Q: A phenylalanine sits in a loop of Tsr0427, a protein from Cyanophyceae, just ahead of a helix that begins with two serines. How does a nanobody fit this site?

The target sequence is: MISKCFDDGPANVILDLSKIEFIDSSGLGILVQLAKKAQERQGQLQIVTNPRVTQTVKLVRLENFLSLQPDLATAIAKISGESPSQ

The starting nanobody is: QVKLQESGGGLVQPGESLTLSCAVSVRDLIHYVVGWYRQAPGKQREMVASIFGVEAENYLDSVKGRFTVSRDNTKNTVKLQMNSLKPEDTAIYYCNAAKLTFDGPDKYWGQGTQVTVSS

This is the structural model for those sequences.
């Protein structure tokens, strides 16, 4: 799609994983890598998850590496609120 | 079975440096969250530093700028460089490795290595 060609601002990505039943460390590693790539382009990776997956991530102490949100509206708000003048 | 072996502890003077090493008996270390924890007598164990994936790192606020965690995937080791050591850093330091699997998290602890910073 051509949105990146018309967007001079940071590249922001929302990834909706709200229906995922399980994610392992390999999958979480890919998400961390994507989050770092977004940050290098002055953007954000916001991940919509569910309570079960969020709790599992916290059990292995990965919550500090990822931005997890409970729903799409919250994820959109984070992008809107975190990029006003950067 | 995953085994962790810490080394590098010892007795040092304030302001000196130590490097702790944790050897982890796995082939896929990049998939583990490896953390350094410490516990002083009478205190709760606290996470000092952790590393995951492509060098995503976290630090306890009181050690930021003084401690650096790093990982060598070819040697399956994680190191903690501790600079500008203070007496309050005195503790047993533990290596922890955790991997999320479909059966739940696999967590492993080392036996610990003593770090003593004399006053």
């Amino acid at each position: 799609m051509i949105s990146k060609c018309f967007d001079d601002g940071p590249a922001n990505v929302i990834l909706d994983l709200s229906k995922i039943e399980f994610i392992d460390s390999s999958g979480l590693g890919i998400l961390v890598q994507l989050a770092k790539k977004a940050q290098e382009r002055q953007g954000q990776l916001q991940i919509v998850t569910n309570p079960r997956v969020t709790q599992t991530v916290k059990l292995v102490r990965l919550e500090n590496f990822l931005s997890l949100q409970p729903d799409l509206a919250t994820a959109i708000a984070k992008i809107s609120g975190e990029s006003p003048s950067q | 079975q995953v085994k962790l072996q810490e080394s590098g502890g010892g007795l040092v003077q304030p302001g000196e440096s130590l490097t702790l090493s944790c050897a982890v008996s796995v082939r896929d270390l990049i998939h583990y969250v490896v953390g350094w924890y410490r516990q002083a007598p009478g205190k709760q164990r606290e996470m000092v530093a952790s590393i995951f994936g492509v060098e995503a790192e976290n630090y306890l606020d009181s050690v930021k700028g003084r401690f650096t965690v790093s990982r060598d995937n070819t040697k399956n080791t994680v190191k903690l460089q501790m600079n500008s050591l203070k007496p309050e850093d005195t503790a047993i330091y533990y290596c922890n490795a955790a991997k999320l699997t479909f059966d739940g998290p696999d967590k492993y602890w080392g036996q610990g290595t003593q770090v003593t910073v004399s006053s």

A: Every structure here is predicted, and every ranking is computed from those models rather than measured. Numbering is sequential along each chain, not by an antibody scheme.

That phenylalanine is target Phe22, and the serines are Ser25 and Ser26. The binder meets the serines with His31 in CDR1, lays Phe52 from CDR2 on a largely nonpolar patch, and reaches toward Phe22 with CDR3. All substitutions are in the binder, and each mutant is built on and compared with the running best, initially the starting design.

Q: What happens with Ser50Thr + Leu100Ser + Thr101Leu?

A: It ranks lower, with no reliable pose to show new contacts. Binder positions 50 and 101 only graze the target, but Leu100 packs against target Asp24, Ser25, Thr56 and Val60. Serine probably fills that space poorly.

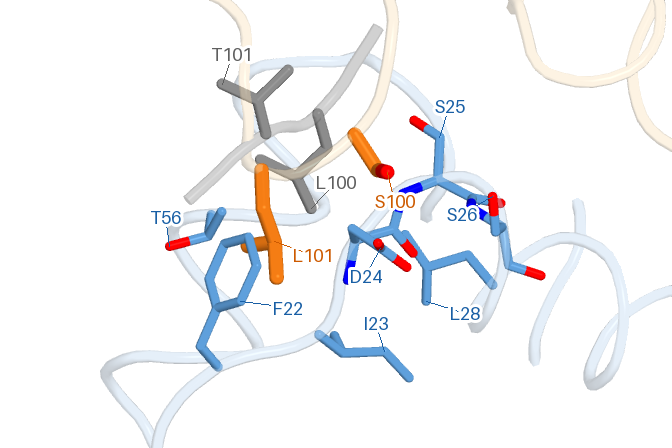
Leu100Ser and Thr101Leu overlaid on the earlier pose near target Phe22 and Ser25, with old side chains gray, new ones orange and target residues blue. In every panel, a dashed line is a polar contact in that particular model; the text goes by what most predictions agree on, which may be fewer bonds.

Q: And Ser50Thr + Phe52Arg + Phe102Tyr?

A: This also ranks lower, and its placement is uncertain. Binder Phe52 lies against target Leu28, Gly29, Val32, Leu62 and Phe65, a greasy surface that offers arginine little to offset burying its charge.

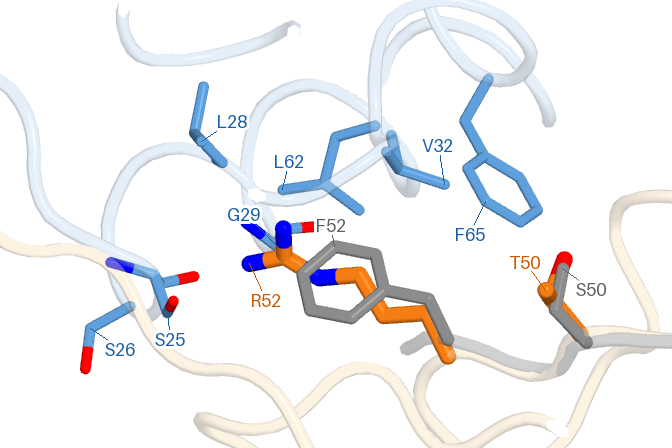
Phe52Arg and Ser50Thr on the earlier pose, near target Leu28, Val32 and Phe65.

Q: How does Ala56His + Leu100Arg + Phe102Arg fare?

A: Lower, without a dependable model of the complex. The original residues all make packing contacts, including binder Ala56 with target Phe65 and binder Phe102 with target Phe22. Any of the polar replacements could be responsible.

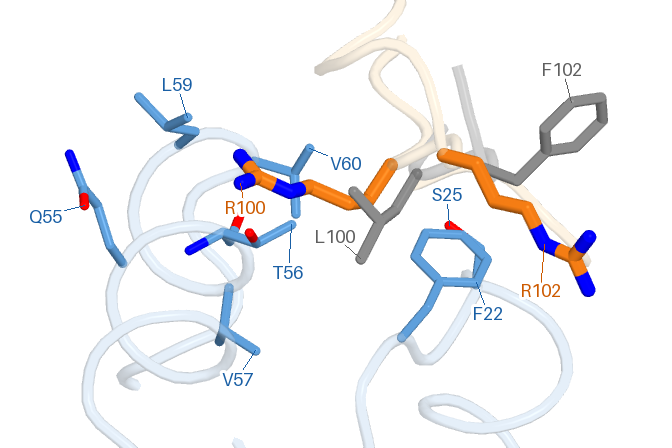
Leu100Arg and Phe102Arg on the earlier pose, near target Phe22 and Val60.

Q: What about His31Lys + Ala56Leu + Glu57Gln?

A: The ranking drops, and no clear pose emerges. Binder His31 packs on and hydrogen-bonds to target Ser26, which flexible lysine may not reproduce. Leucine also adds bulk beside target Phe65.

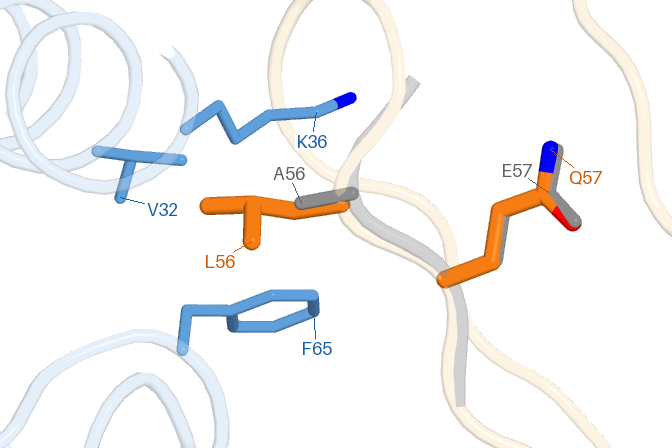
Ala56Leu and Glu57Gln on the earlier pose, near target Val32, Lys36 and Phe65.

Q: Phe52Met + Lys99Thr + Leu100Phe?

A: It ranks lower and cannot be placed with confidence. Binder positions 52 and 100 stay hydrophobic, so their shape may matter too, though the change to lightly touching Lys99 clouds that inference.

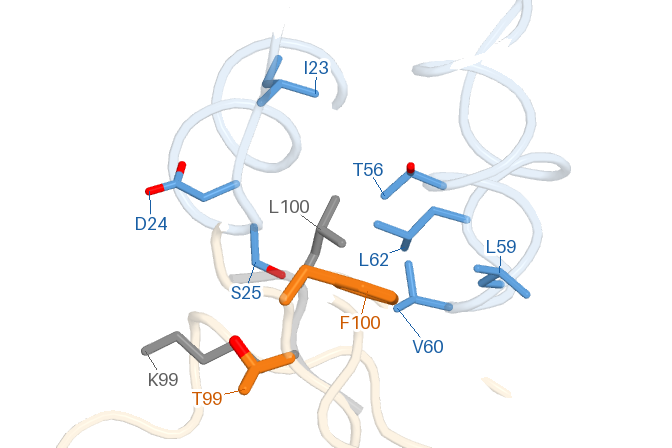
Leu100Phe and Lys99Thr on the earlier pose, near target Ser25, Thr56 and Val60.

Q: Where does Ser50Thr + Leu100Asn + Phe102Met land?

A: Below the running best, with an unresolved pose. Asparagine is near leucine's size but brings a polar amide toward target Val60, while methionine removes the ring that meets target Phe22.

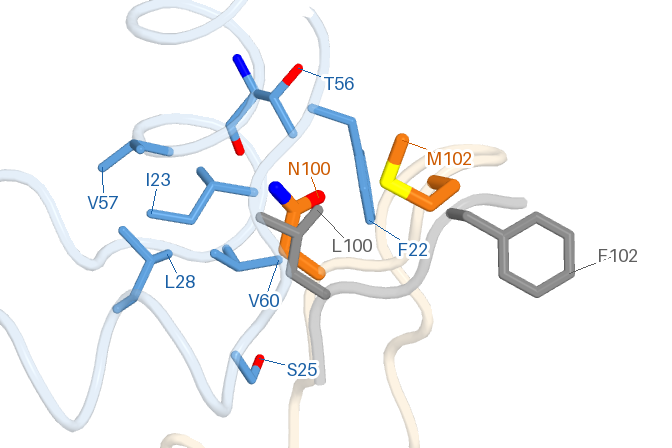
Leu100Asn and Phe102Met on the earlier pose, near target Phe22 and Val60.

Q: What comes of Ser50Val + Phe52Thr + Asn58Tyr?

A: A lower rank, and no trustworthy docking. Threonine is probably too short to cover the patch under binder Phe52, and tyrosine needs more room than Asn58 takes against target Asn64 and Phe65.

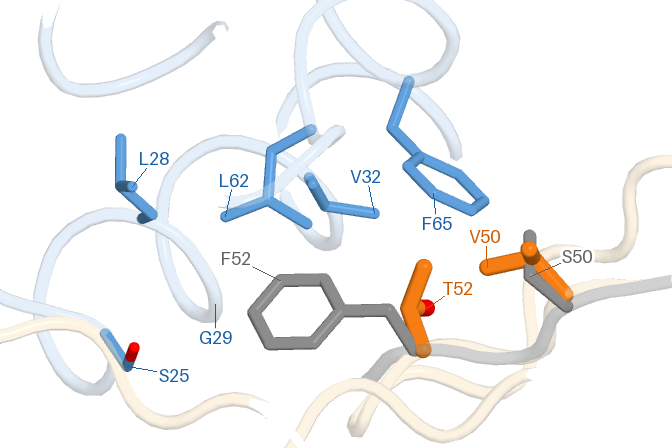
Phe52Thr and Ser50Val on the earlier pose, near target Leu28, Leu62 and Phe65.

Q: And Asn58Lys + Leu100Ile + Phe102Leu?

A: This ranks lower, its pose again in doubt. Isoleucine branches close to the backbone, which might disturb the main-chain hydrogen bonds from binder Leu100 to target Ser25. The accompanying substitutions could equally be at fault.

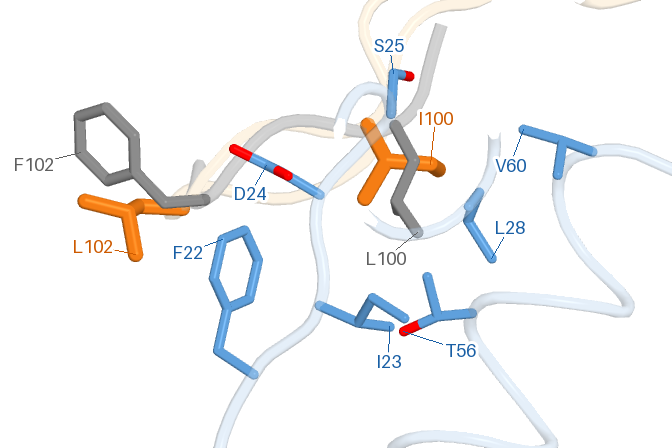
Leu100Ile and Phe102Leu near target Phe22, Ser25 and Thr56.

Q: How about Ser50Ile + Asn58His + Thr101Met?

A: It ranks about level and is not carried forward. Binder Ile50 now packs on target Leu62, His58 trades target Asn64 for Leu62 while keeping Phe65, and position 101 still only brushes target Phe22.

The pose shifts. Binder Tyr32 gains a backbone hydrogen bond to target Ser25, and binder Val33 moves from target Leu62 to Ser25 and Val60. Binder His31 stops packing on target Ser26, and Glu55 loses its backbone bond to target Lys36. Gains and losses seem to cancel.

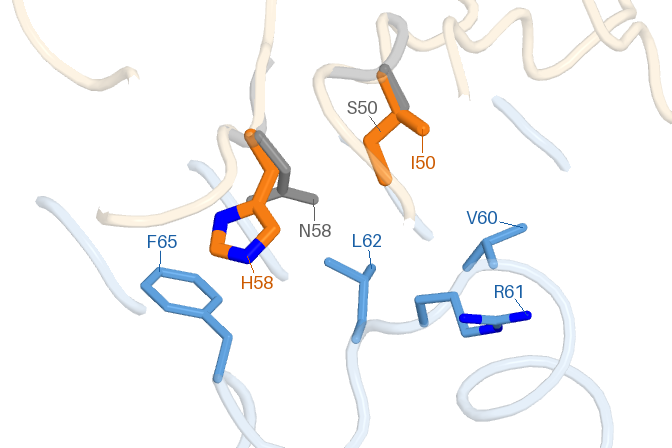
Asn58His and Ser50Ile near target Leu62 and Phe65, with the old binder overlaid on the new pose.

Q: Leu100Phe + Thr101Ser + Lys107Tyr?

A: The mutant ranks lower, with no settled pose. Phenylalanine may crowd the space binder Leu100 fills, and tyrosine removes the amine with which Lys107 can hydrogen-bond to the backbone of target Leu59.

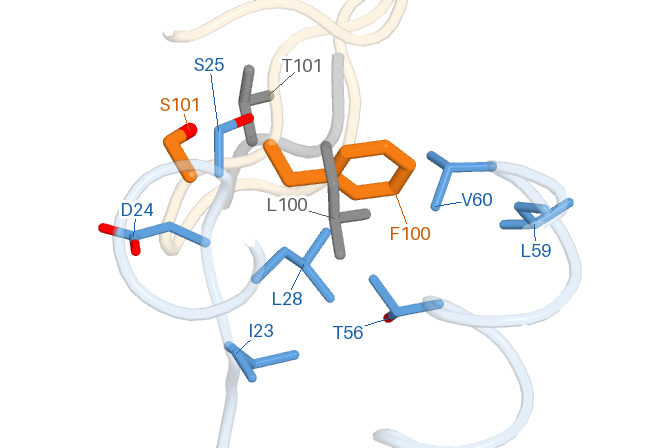
Leu100Phe and Thr101Ser near target Ser25, Thr56 and Leu59.

Q: What does Ala56Phe + Lys99Asn + Thr101Gly do?

A: It lowers the ranking and leaves the placement unclear. A large ring may not fit where binder Ala56 meets target Phe65, and glycine could loosen CDR3.

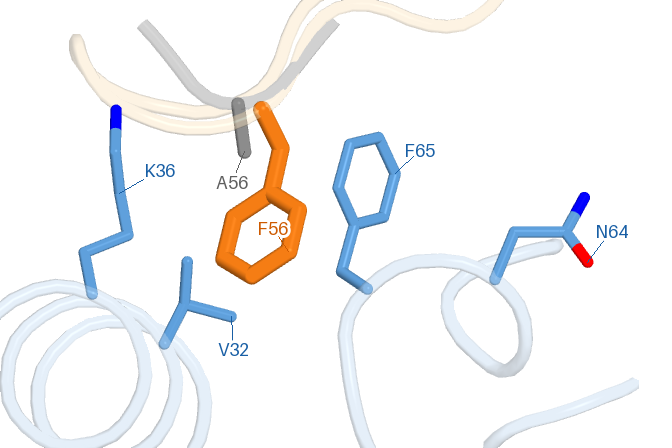
Ala56Phe on the earlier pose, near target Val32, Lys36 and Phe65.

Q: And His31Val + Phe102His + Lys107Thr?

A: Lower, with no convincing pose. Valine's side chain cannot hydrogen-bond to target Ser26, histidine offers target Phe22 a more polar ring, and threonine may fall short of target Leu59.

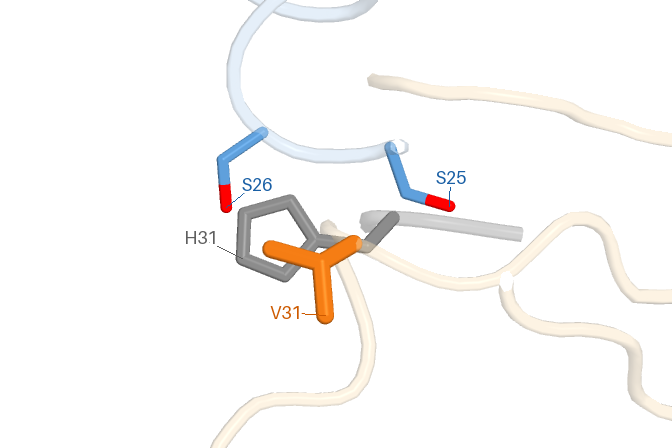
His31Val beside target Ser25 and Ser26.

Q: How does His31Thr + Val33Leu + Leu100Tyr compare?

A: It ranks below the starting design, and its contacts cannot be reliably modelled. Enlarging both binder Val33, against target Leu62, and Leu100, against target Val60, may overfill the interface.

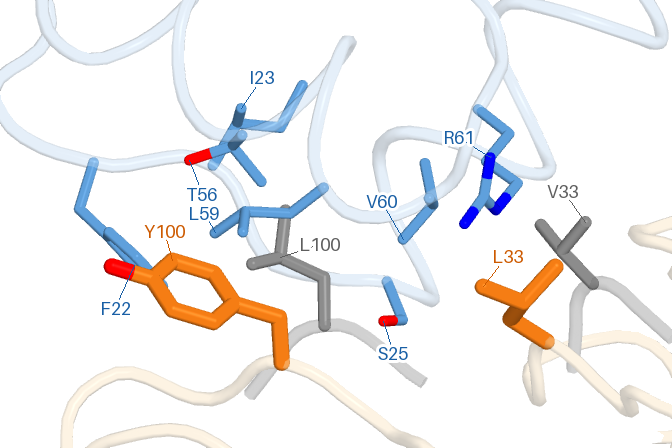
Leu100Tyr and Val33Leu near target Ser25, Leu59 and Val60.

Q: What about Gly53Ser + Phe102Arg + Lys107Glu?

A: It ranks far higher and becomes the running best. Binder Gly53 has no steady contact, whereas Ser53 hydrogen-bonds to target Ser25 and Ser26, a natural pairing of small hydroxyl-bearing residues. Binder Arg102 still packs on target Phe22 and adds a backbone bond to target Arg52. Glu107 packs on target Leu59 in place of the lysine's hydrogen bond.

The pose shifts, with the same gains and losses elsewhere as in Ser50Ile + Asn58His + Thr101Met. That mutant ranks level, so the new polar contacts look like the better explanation, though no substitution is isolated.

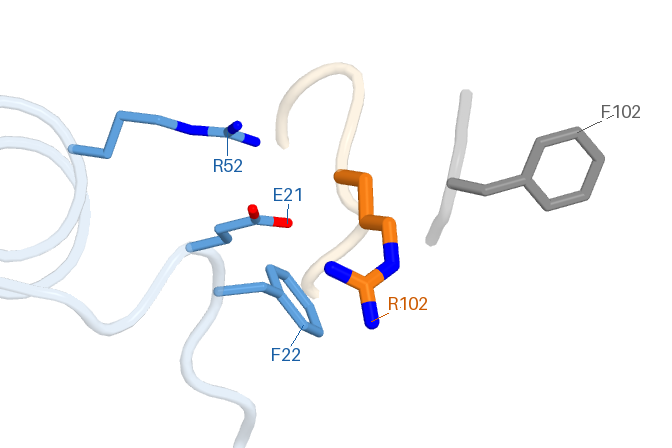
Phe102Arg near target Glu21, Phe22 and Arg52, with the old binder overlaid on the new pose.

Q: What follows from Phe52Tyr + Glu55Val + Arg102Leu?

A: A far lower rank, with no reliable pose. Tyrosine may push a hydroxyl into the nonpolar patch around target Leu28. Binder Glu55 and Arg102 hydrogen-bond through their backbones to target Gln33 and Arg52, so any effect on those bonds is probably indirect.

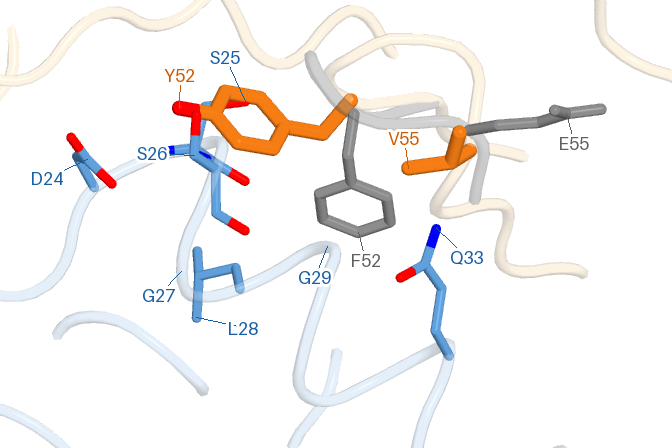
Phe52Tyr and Glu55Val on the earlier pose, near target Leu28, Gly29 and Gln33.

Q: Tyr32Phe + Glu57Asp + Thr101Ile?

A: This ranks far lower, and the pose becomes uncertain. Binder Tyr32 and Glu57 bond to target Ser25 and Lys36 through their backbones, and Thr101 hardly meets the target. The contacts do not explain the drop.

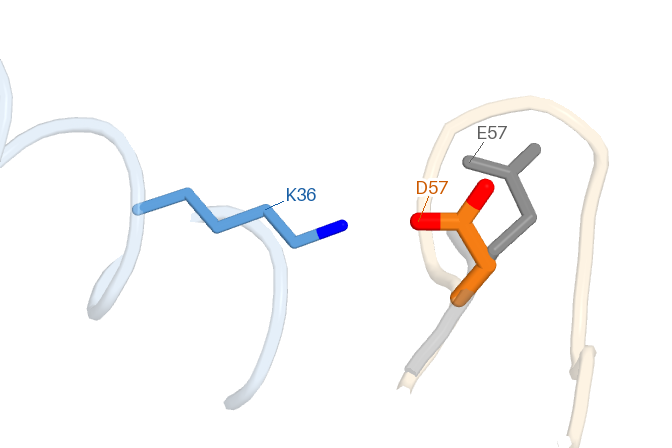
Glu57Asp on the earlier pose, beside target Lys36.

Q: How does Ala56Thr + Thr101Ser + Pro105Asp do?

A: It ranks far higher, taking over as the running best. Binder Thr56 keeps alanine's packing on target Gly29, Val32 and Gln33 and adds a hydrogen bond to Gln33. Binder Asp105 keeps proline's contact with target Leu59, while gaining a salt bridge with target Arg52 and a hydrogen bond to target Thr56. Binder Ser101 takes over the backbone bond to that arginine from Arg102.

Binder Ser53 loses a bond to target Ser26, and Glu55 its bond to target Gln33. Adding polar partners while preserving packing plausibly outweighs this, but the credit is shared.

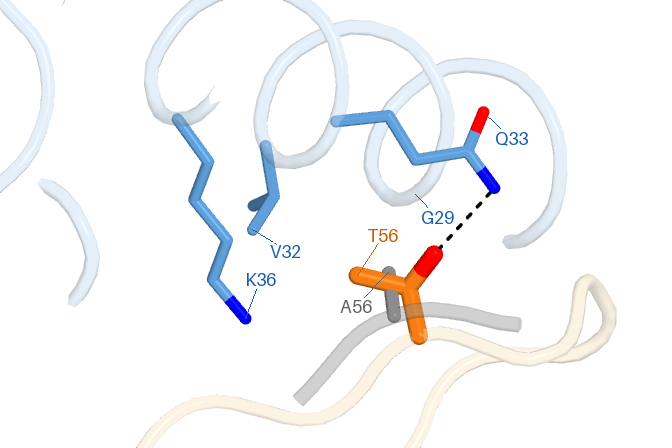
Ala56Thr near target Gly29, Val32 and Gln33.

Q: And Val54Ile + Glu57Asp + Ser101Ala?

A: That ranks lower. Binder Asp57 and Ala101 keep the backbone bonds to target Lys36 and Arg52, but Ile54 loses valine's packing on target Ser26 and Gly29. Binder Tyr32 and Ser53 also lose bonds to the target serines, suggesting a poorer seat on that helix.

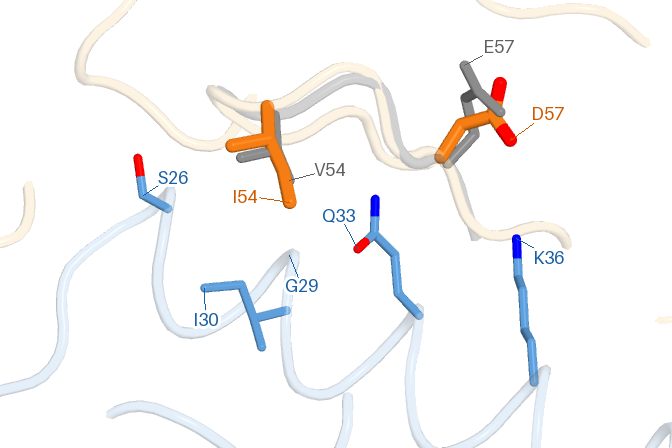
Val54Ile and Glu57Asp near target Ser26, Gly29 and Lys36.

Q: What about Ser53Ala + Thr56Phe + Arg102Pro?

A: The ranking falls sharply. Binder Ala53 merely packs on target Ser26, without serine's hydrogen bonds. Phe56 trades target Val32 for Ile30 and loses the bond to target Gln33. Pro102 packs on target Phe22, which arginine by now only skims, but binder Tyr32 and Val54 lose their contacts. Extra nonpolar surface apparently cannot replace the hydroxyls here.

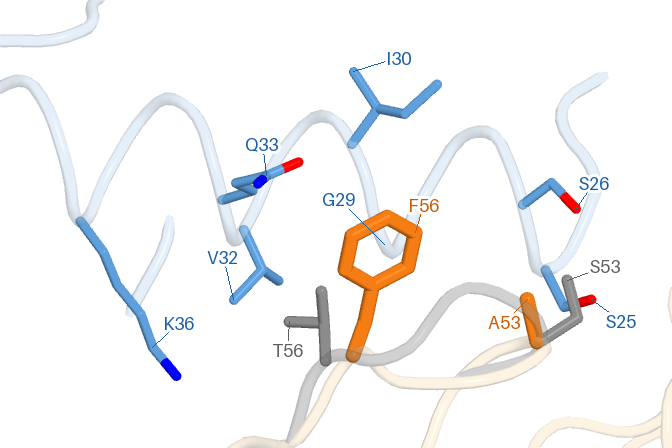
Thr56Phe and Ser53Ala near target Ser25, Ser26 and Gln33.

Q: Which design ranks highest overall?

A: The one carrying Gly53Ser + Ala56Thr + Thr101Ser + Phe102Arg + Pro105Asp + Lys107Glu. It ranks far above the start, with a confidently predicted interface.

Its sequence is: QVKLQESGGGLVQPGESLTLSCAVSVRDLIHYVVGWYRQAPGKQREMVASIFSVETENYLDSVKGRFTVSRDNTKNTVKLQMNSLKPEDTAIYYCNAAKLSRDGDDEYWGQGTQVTVSS

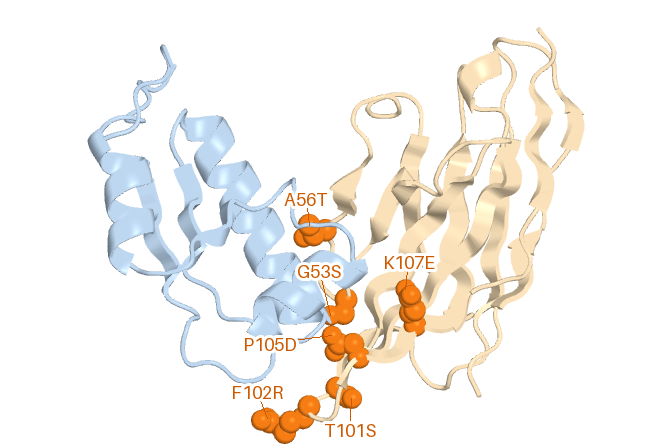
The final complex, target pale blue and binder pale orange, with side chains that differ from the start as orange spheres.

Q: What does this target want from a binder?

A: The predictions favor hydrophobic anchors ringed by well-placed polar groups. Binder Phe52 covers target Leu28, Gly29, Val32 and Leu62, while Leu100 meets target Phe22, Asp24 and Thr56. Binder Val33 and Val54 add compact packing near the target serines, and framework Tyr37 and Met47 rest on target Arg61.

Around them, the models favor serine at binder position 53 for target Ser25 and Ser26, threonine at 56 for target Gln33, and aspartate at 105 for target Arg52. Binder positions 32, 57 and 101 contribute backbone bonds.

They disfavor replacing Phe52 or Leu100, even with similar residues, and adding bulk at binder positions 54 or 56. Since substitutions always come in groups, each single-position preference remains an inference.